# Mutating a nanobody against an Actinomycetes sulfurtransferase

The target was a sulfurtransferase from an Actinomycetes bacterium: MTGEELAGRIEQGTVTVLDVRSRDEFSGEAGYPCDPRQGHIPGAAHLEWSDLYAGEGRPHAAGTIRRLLAERGIDAERPIVAYCHSGQRSEFAVVALRSAGLEAENYEGSWHEWSRRDES

The starting nanobody, numbered sequentially along its chain, was: QVQLQESGGGLVQAGGSLRLTCALSERSLKIFAMGWFRQPPGKEREFVASLIWVLGRTHYTDSVKGRFTISRDNAENTLYLQMNSLKTEDTAVYYCAAREGEGVYEEEYYDYWGQGTQVTVSS

Computed backbone of the complex, before any changes:
């Protein structure tokens, strides 16, 4: 999925955007120095990718994943588009979300690409 | 606080083997990947190998493929670098590193570093 495609879906309200970075990256208090801006995609929900895993390489059970999303008010009835800094952490988040039967995609460009877009 | 300590360096003849060990002081659930870098004499530090801690996915620089193997022991909080068929060009200080973020080859994206262990390969 490209950044332009994601921006269009956000405008149309057809996806749930999920930032799976650290809390400090999401708030803009931390981030990669190479990026021109820090923060998160407007409207993104937050759930750190490691919270989706019960152990190394083992996603939580489907019920647990769905409960974690519900507790945070994350709308799982729409397709979830997960992102991180450059798509590596969010790849594993998508694996876990799909294991719970959810429709999920990786925004591979992530914050690295998004933060370089023209400001809108 | 995560601290890394390398061991297993030393003097070895060309064609020989060494196994480097990197002990972590504590396991952080947020460490995403670990890796090995090396600094040859008079040269800049360069990438050798990395392991994505959660899934065991590995990357190697071309010059070590087929000779070096990165691996881990989760029970011991330990990263290994098995170095086989060593060449004099492998002489360097070897550093263990760990990252909570993303990146593979770029040392500036690694958050924690060991102090290094010397590997010397004689002909």
């Amino acid at each position: 999925m490209t950044g332009e495609e994601l921006a269009g879906r956000i405008e149309q309200g057809t996806v749930t955007v999920l930032d799976v970075r650290s809390r400090d990256e999401f708030s803009g208090e931390a981030g990669y120095p190479c990026d021109p801006r820090q923060g998160h995609i407007p409207g993104a929900a937050h759930l750190e990718w490691s919270d989706l895993y019960a152990g190394e390489g083992r996603p939580h059970a489907a019920g647990t994943i769905r409960r974690l999303l519900a507790e945070r008010g994350i709308d799982a009835e729409r397709p979830i588009v997960a992102y991180c800094h450059s798509g590596q952490r969010s790849e594993f988040a998508v694996v876990a979300l799909r294991s719970a039967g959810l429709e999920a995609e990786n925004y591979e460009g992530s914050w690295h690409e998004w933060s370089r877009r023209d400001e809108s | 606080q995560v601290q890394l300590q390398e061991s297993g360096g030393g003097l070895v003849q060309a064609g020989g083997s060494l196994r480097l060990t990197c002990a972590l002081s504590e396991r952080s659930l947020k460490i995403f990947a670990m890796g090995w870098f090396r600094q040859p004499p008079g040269k800049e530090r360069e990438f050798v190998a990395s392991l994505i801690w959660v899934l065991g996915r590995t990357h190697y620089t071309d010059s070590v493929k087929g000779r070096f193997t990165i691996s881990r022991d989760n029970a011991e909080n330990t990263l290994y670098l098995q170095m086989n068929s060593l060449k004099t060009e492998d002489t360097a200080v070897y550093y263990c590193a760990a990252r909570e973020g993303e990146g593979v080859y770029e040392e500036e994206y690694y958050d924690y570093w060991g102090q290094g262990t010397q590997v010397t390969v004689s002909s």

Nobody measured binding here; every structure and effect came from a computational prediction.

## V54G/E102R/G103F

We begin with three mutations at once. In the nanobody's CDR2, Val54 rested against the target's Trp49 and made a backbone hydrogen bond with Gly57. In CDR3, Glu102 hydrogen-bonded to the target's backbone from His85 to Arg89 and formed a salt bridge with Arg89, while Gly103 grazed Gln88.

This mutant was predicted to diminish binding, so the starting design remained our template. It could not be placed reliably. Arginine probably suited a site rich in hydrogen-bond donors poorly, though the other mutations may share the blame.

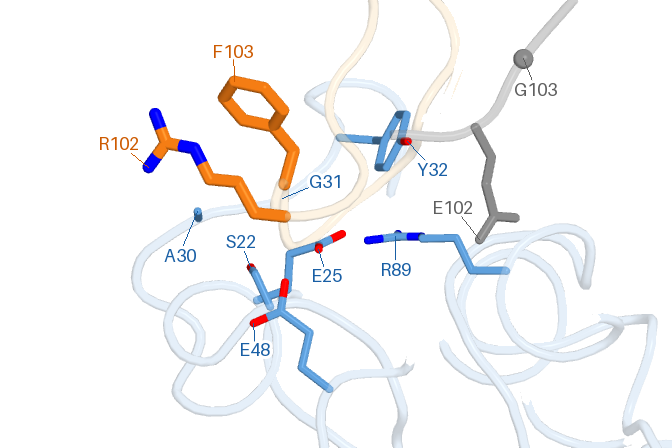
E102R and G103F laid onto the earlier pose near target Tyr32, Glu48 and Arg89, with old side chains gray, new ones orange and target residues blue. Here and below, any dashes link polar atoms that lie close in one sampled model; the text goes by what most predictions agree on, which may be fewer bonds.

## V54P

Now take position 54 alone, where valine met the target's Trp49 and Gly57.

Proline was favored by the calculation, and this mutant became the template. It gave up the Gly57 hydrogen bond but touched both Trp49 and Phe92, and its ring plausibly fitted that aromatic surface better. Elsewhere, the nanobody's Arg99 gained a hydrogen bond to target Tyr32, and Glu102 lost one to Gly87.

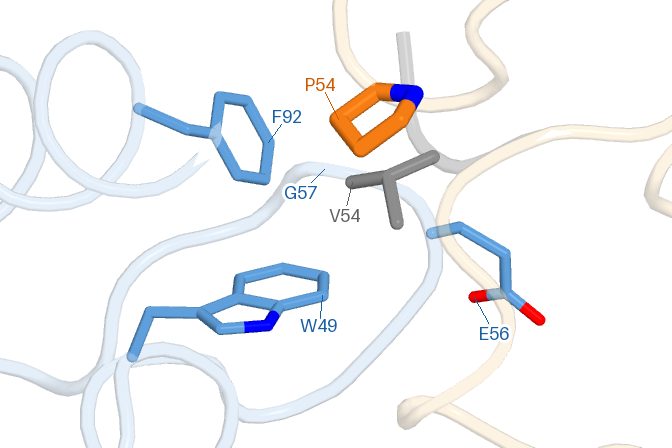
V54P beside target Trp49, Glu56, Gly57 and Phe92.

## L29V

Over in CDR1, Leu29 lay against the target's Gly55.

The valine mutant was expected to be a weaker binder and was set aside. Its position on the target was uncertain; perhaps the shorter side chain could not reach the surface.

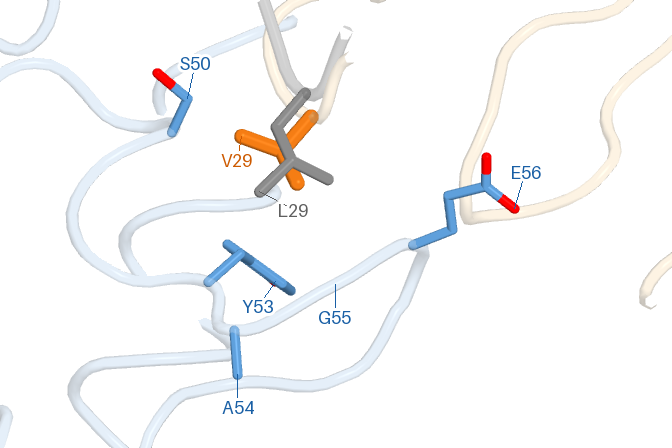
L29V near target Ser50, Tyr53 and Gly55.

## F32V/R99K/G103N

The nanobody's Phe32, in CDR1, sat against target Trp49, Gln88 and Arg89. Arg99 hydrogen-bonded to target Tyr32, and Gly103 brushed Gln88.

The calculation strongly disfavored this combination, and we kept the template. No dependable complex emerged. Losing a large aromatic ring was a likely cost, but we cannot separate it from the other mutations.

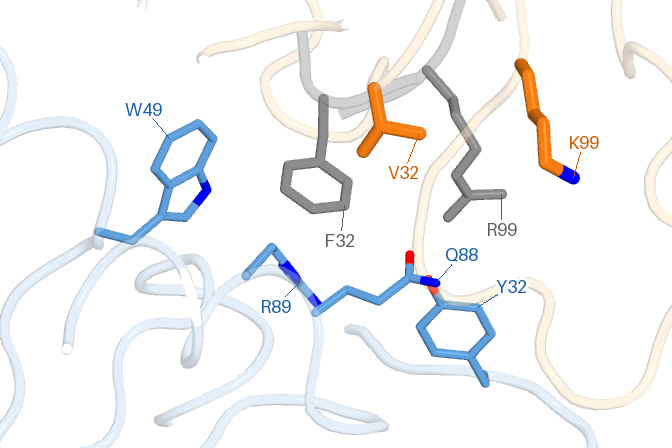
F32V and R99K with target Tyr32, Trp49, Gln88 and Arg89.

## S28N/E107A

Neither Ser28 in CDR1 nor Glu107 in CDR3 touched the target consistently.

Together, the mutations were predicted to boost binding, and both entered the template. The new residues made no lasting contact either, although the nanobody's Glu102 recovered its hydrogen bond to target Gly87. The effect may have been indirect, since contacts at the mutated positions did not explain it.

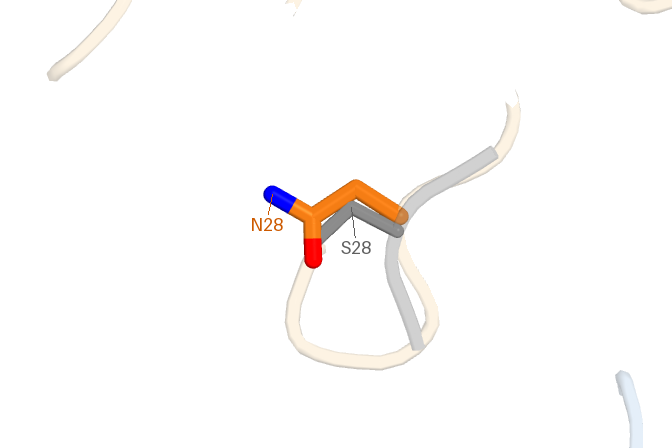
S28N, with no target residue close enough to be drawn.

## I52L/P54W/R57Y

Back in CDR2, Ile52 only skimmed the target's Gln88, Pro54 touched Trp49 and Phe92, and Arg57 formed a salt bridge with Glu91.

This mutant was expected to be a much stronger binder, and all three mutations were carried forward. Leu52 settled against Gln88. Trp54 kept Trp49 and Phe92 while reaching the target's Glu56 and Gly57, and Tyr57 both leaned on Glu91 and hydrogen-bonded to it.

The rest of the nanobody adjusted too. Leu55 gained Gln88, Leu29 exchanged Glu56 for Ser50 and Tyr53, and Glu102 again lost its Gly87 bond. Fuller coverage of the aromatic patch and its rim seems a reasonable explanation, though no single mutation can claim the credit.

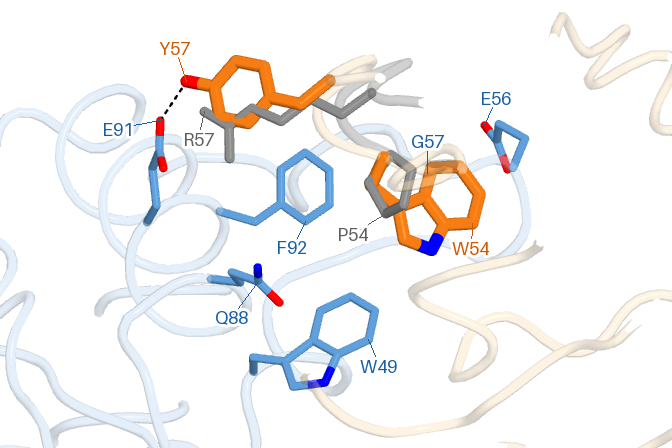
P54W and R57Y among target Trp49, Glu56, Gly57, Gln88, Glu91 and Phe92.

## E102A/Y109R

Recall that the nanobody's Glu102 nestled into the target loop beginning at Cys84, with hydrogen bonds to its backbone and Ser86 and a salt bridge to Arg89. Tyr109, also in CDR3, lay against target Tyr32.

The pair was predicted to diminish binding sharply and was dropped. The binding geometry became unclear. Alanine could not supply the carboxylate's bonds, and arginine removed an aromatic partner for Tyr32; either might have mattered.

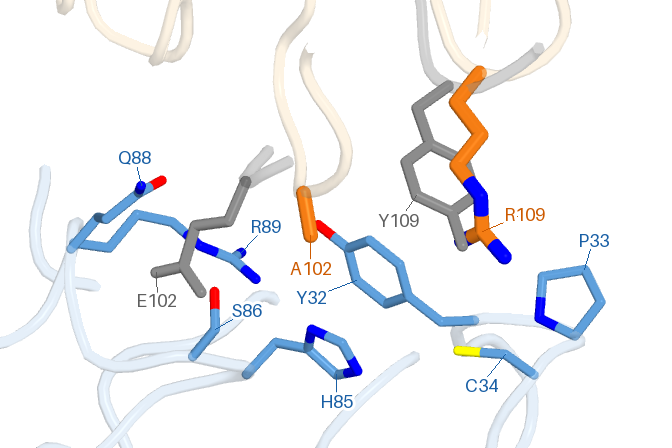
E102A and Y109R laid onto the earlier pose by target Tyr32, His85, Ser86 and Arg89.

## G101W/E102L

Here Glu102, with that same polar network, changed alongside Gly101, which lightly touched the target's Tyr32 and Arg89.

We were left with a mutant expected to be a far weaker binder, so the template stood. No trustworthy pose was found. Leucine had roughly glutamate's size without its charge, and tryptophan may have crowded the loop.

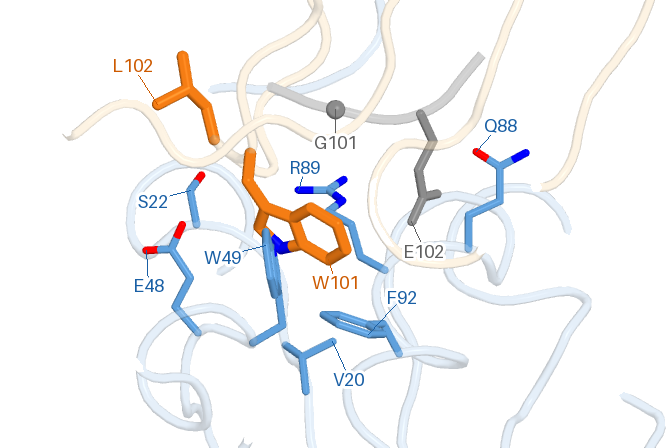
G101W and E102L laid onto the earlier pose near target Trp49, Gln88, Arg89 and Phe92.

## L29N/W54R/E102Y

This mutant involved all three CDRs. Leu29 contacted the target's Trp49, Ser50 and Tyr53, Trp54 covered the Trp49 and Phe92 patch, and Glu102 held the loop around Ser86.

It was heavily disfavored by the calculation and went no further. With no credible complex to inspect, we can only infer that losing hydrophobic contacts and the acidic anchor together was too much.

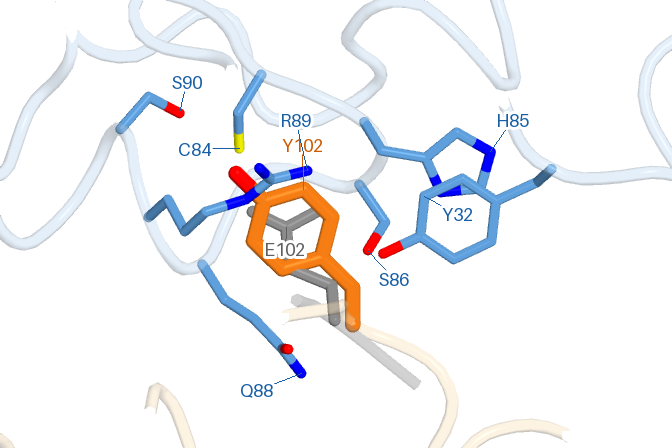
E102Y laid onto the earlier pose at target Cys84, His85, Ser86 and Arg89.

## R27Q/E102H

By now Arg27, in CDR1, made only glancing contact with target Gly55, while Glu102 still bridged to Arg89 and bonded to the neighboring backbone.

These mutations were predicted to diminish binding greatly, and neither was kept. The placement was again doubtful. Because Arg27 touched so little, suspicion falls on histidine, which can form hydrogen bonds but lacks glutamate's negative charge.

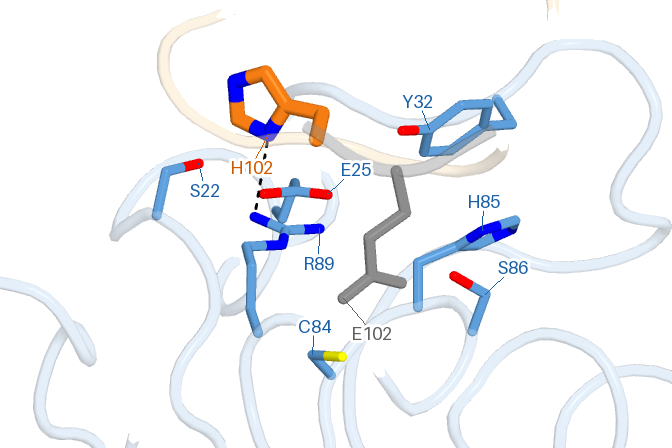
E102H near target Tyr32, His85, Ser86 and Arg89.

## W54I/Y57R

In the template, Trp54 spanned the target's Trp49, Glu56, Gly57 and Phe92, and Tyr57 hydrogen-bonded to Glu91.

Expected to be a much weaker binder, this mutant left the template unchanged. It had no well-defined pose. Isoleucine presumably covered less surface, but earlier designs had docked with a small residue at 54 and arginine at 57, so contacts alone did not account for the uncertain pose.

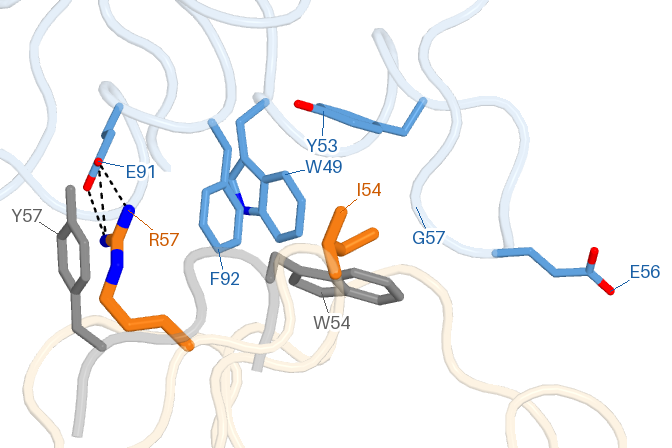
W54I and Y57R with target Trp49, Glu91 and Phe92.

## K30Y/Y109N

Next, consider Lys30 in CDR1, which formed a salt bridge with target Glu48, and Tyr109, which rested against target Tyr32.

The calculation disfavored this mutant by a wide margin, and we moved on without it. It could not be docked convincingly, possibly because it surrendered a charge pair and an aromatic contact together.

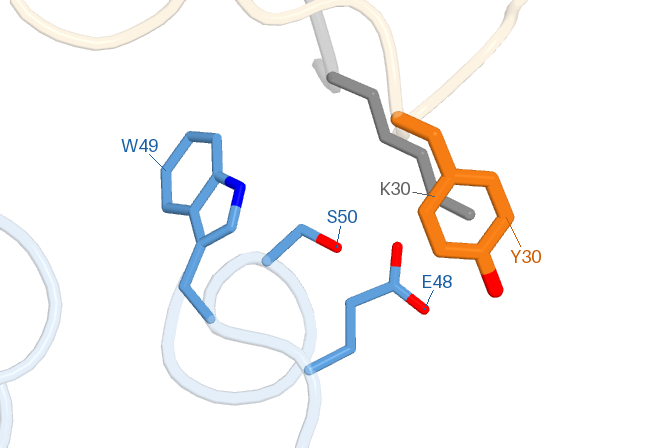
K30Y beside target Glu48, Trp49 and Ser50.

## L29Q

We return to the nanobody's Leu29, tucked against target Trp49, Ser50 and Tyr53.

Glutamine was predicted to diminish binding, so leucine stayed. Notice that Gln29 did hydrogen-bond to the backbone of Ser50, Tyr53 and Gly55. Meanwhile, Glu102 regained target Gly87, and framework Asn74 lost its bond to the target's Glu56 backbone. The new polar bonds apparently failed to repay the loss of leucine's hydrophobic contact and the cost of shedding water.

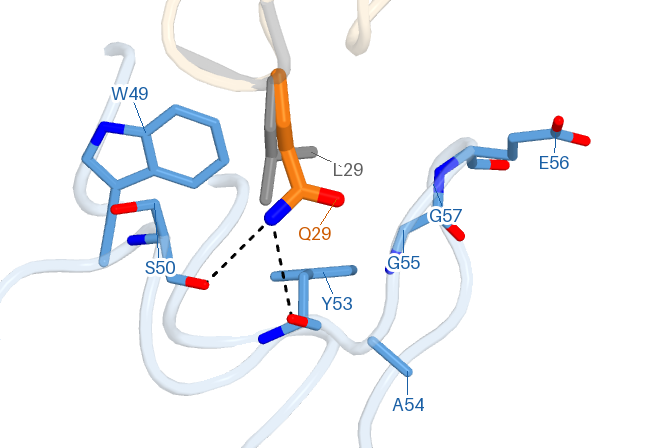
L29Q with target Trp49, Ser50, Tyr53 and Gly55.

## L55N

Leu55, in CDR2, lay across the target's Gln88, Glu91 and Phe92.

With asparagine there, the nanobody was expected to be a far weaker binder, and the template was retained. Asn55 touched only Phe92. Its neighbors shifted too: Tyr57 lost its hydrogen bond to Glu91, Trp54 traded Gly57 for Tyr53, and Leu29 left Ser50. New contacts, including a salt bridge from framework Arg72 to target Glu56, did not compensate. Leucine probably helped seat the whole loop against this helix.

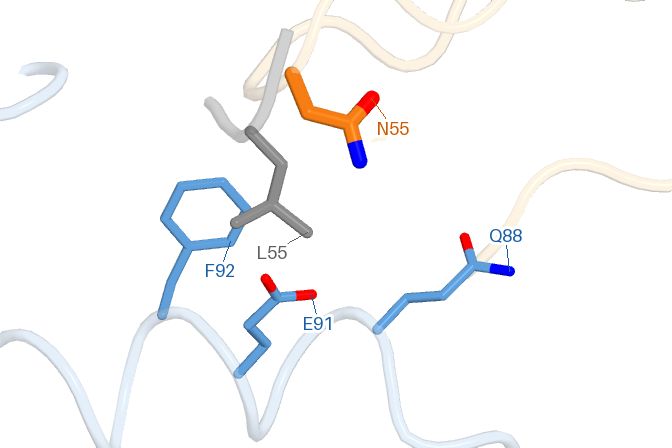
L55N facing target Gln88, Glu91 and Phe92.

## G101M

The nanobody's Gly101 sat just within reach of target Tyr32 and Arg89.

Methionine was strongly disfavored by the calculation and was not adopted. This mutation alone left the complex without a reliable pose. Most likely there was little room for a large side chain, or the loop needed glycine's flexibility to position Glu102.

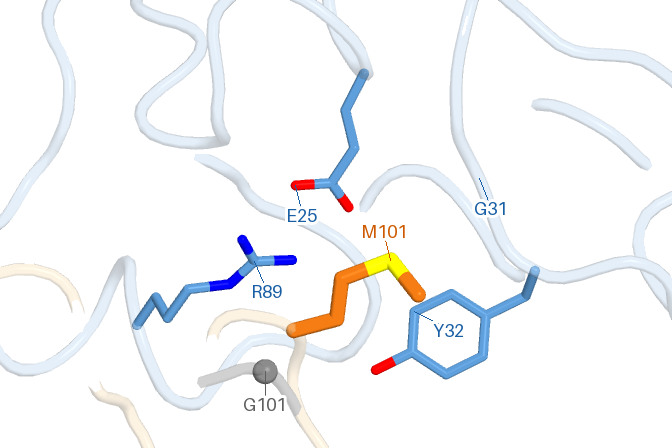
G101M near target Glu25, Gly31, Tyr32 and Arg89.

## What this target wants from a binder

The best design carried S28N/I52L/V54W/R57Y/E107A and was expected to be a much stronger binder than the starting nanobody, with a confidently modelled interface: QVQLQESGGGLVQAGGSLRLTCALSERNLKIFAMGWFRQPPGKEREFVASLLWWLGYTHYTDSVKGRFTISRDNAENTLYLQMNSLKTEDTAVYYCAAREGEGVYEAEYYDYWGQGTQVTVSS

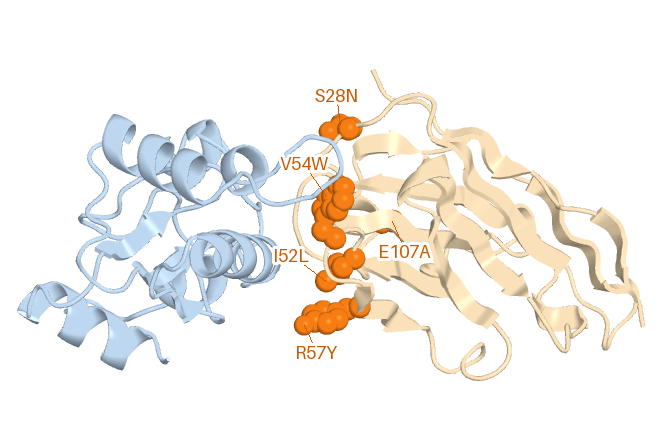
The whole final complex, target pale blue and nanobody pale orange, with side chains that differ from the start as orange spheres.

So what did the predictions favor? First, they favored glutamate at nanobody position 102, facing the target's backbone around Ser86 and the charge of Arg89, with glycine beside it at 101. Every mutant lacking Glu102 fared worse, although each carried other mutations.

Second, they favored hydrophobic and aromatic side chains over the target's Trp49, Phe92 and their surroundings: Leu29, Phe32, Leu52, Trp54 and Leu55. Single mutations supported the leucines at 29 and 55 most directly. Around these, the preferred design paired Lys30 with target Glu48, Tyr57 with Glu91, and Arg99 and Tyr109 with Tyr32.

The predictions argued against shortening Leu29, making 29 or 55 polar, adding bulk at 101, or giving up the acid at 102. In these models, extra hydrogen bonds were no substitute for a well-fitted hydrophobic side chain.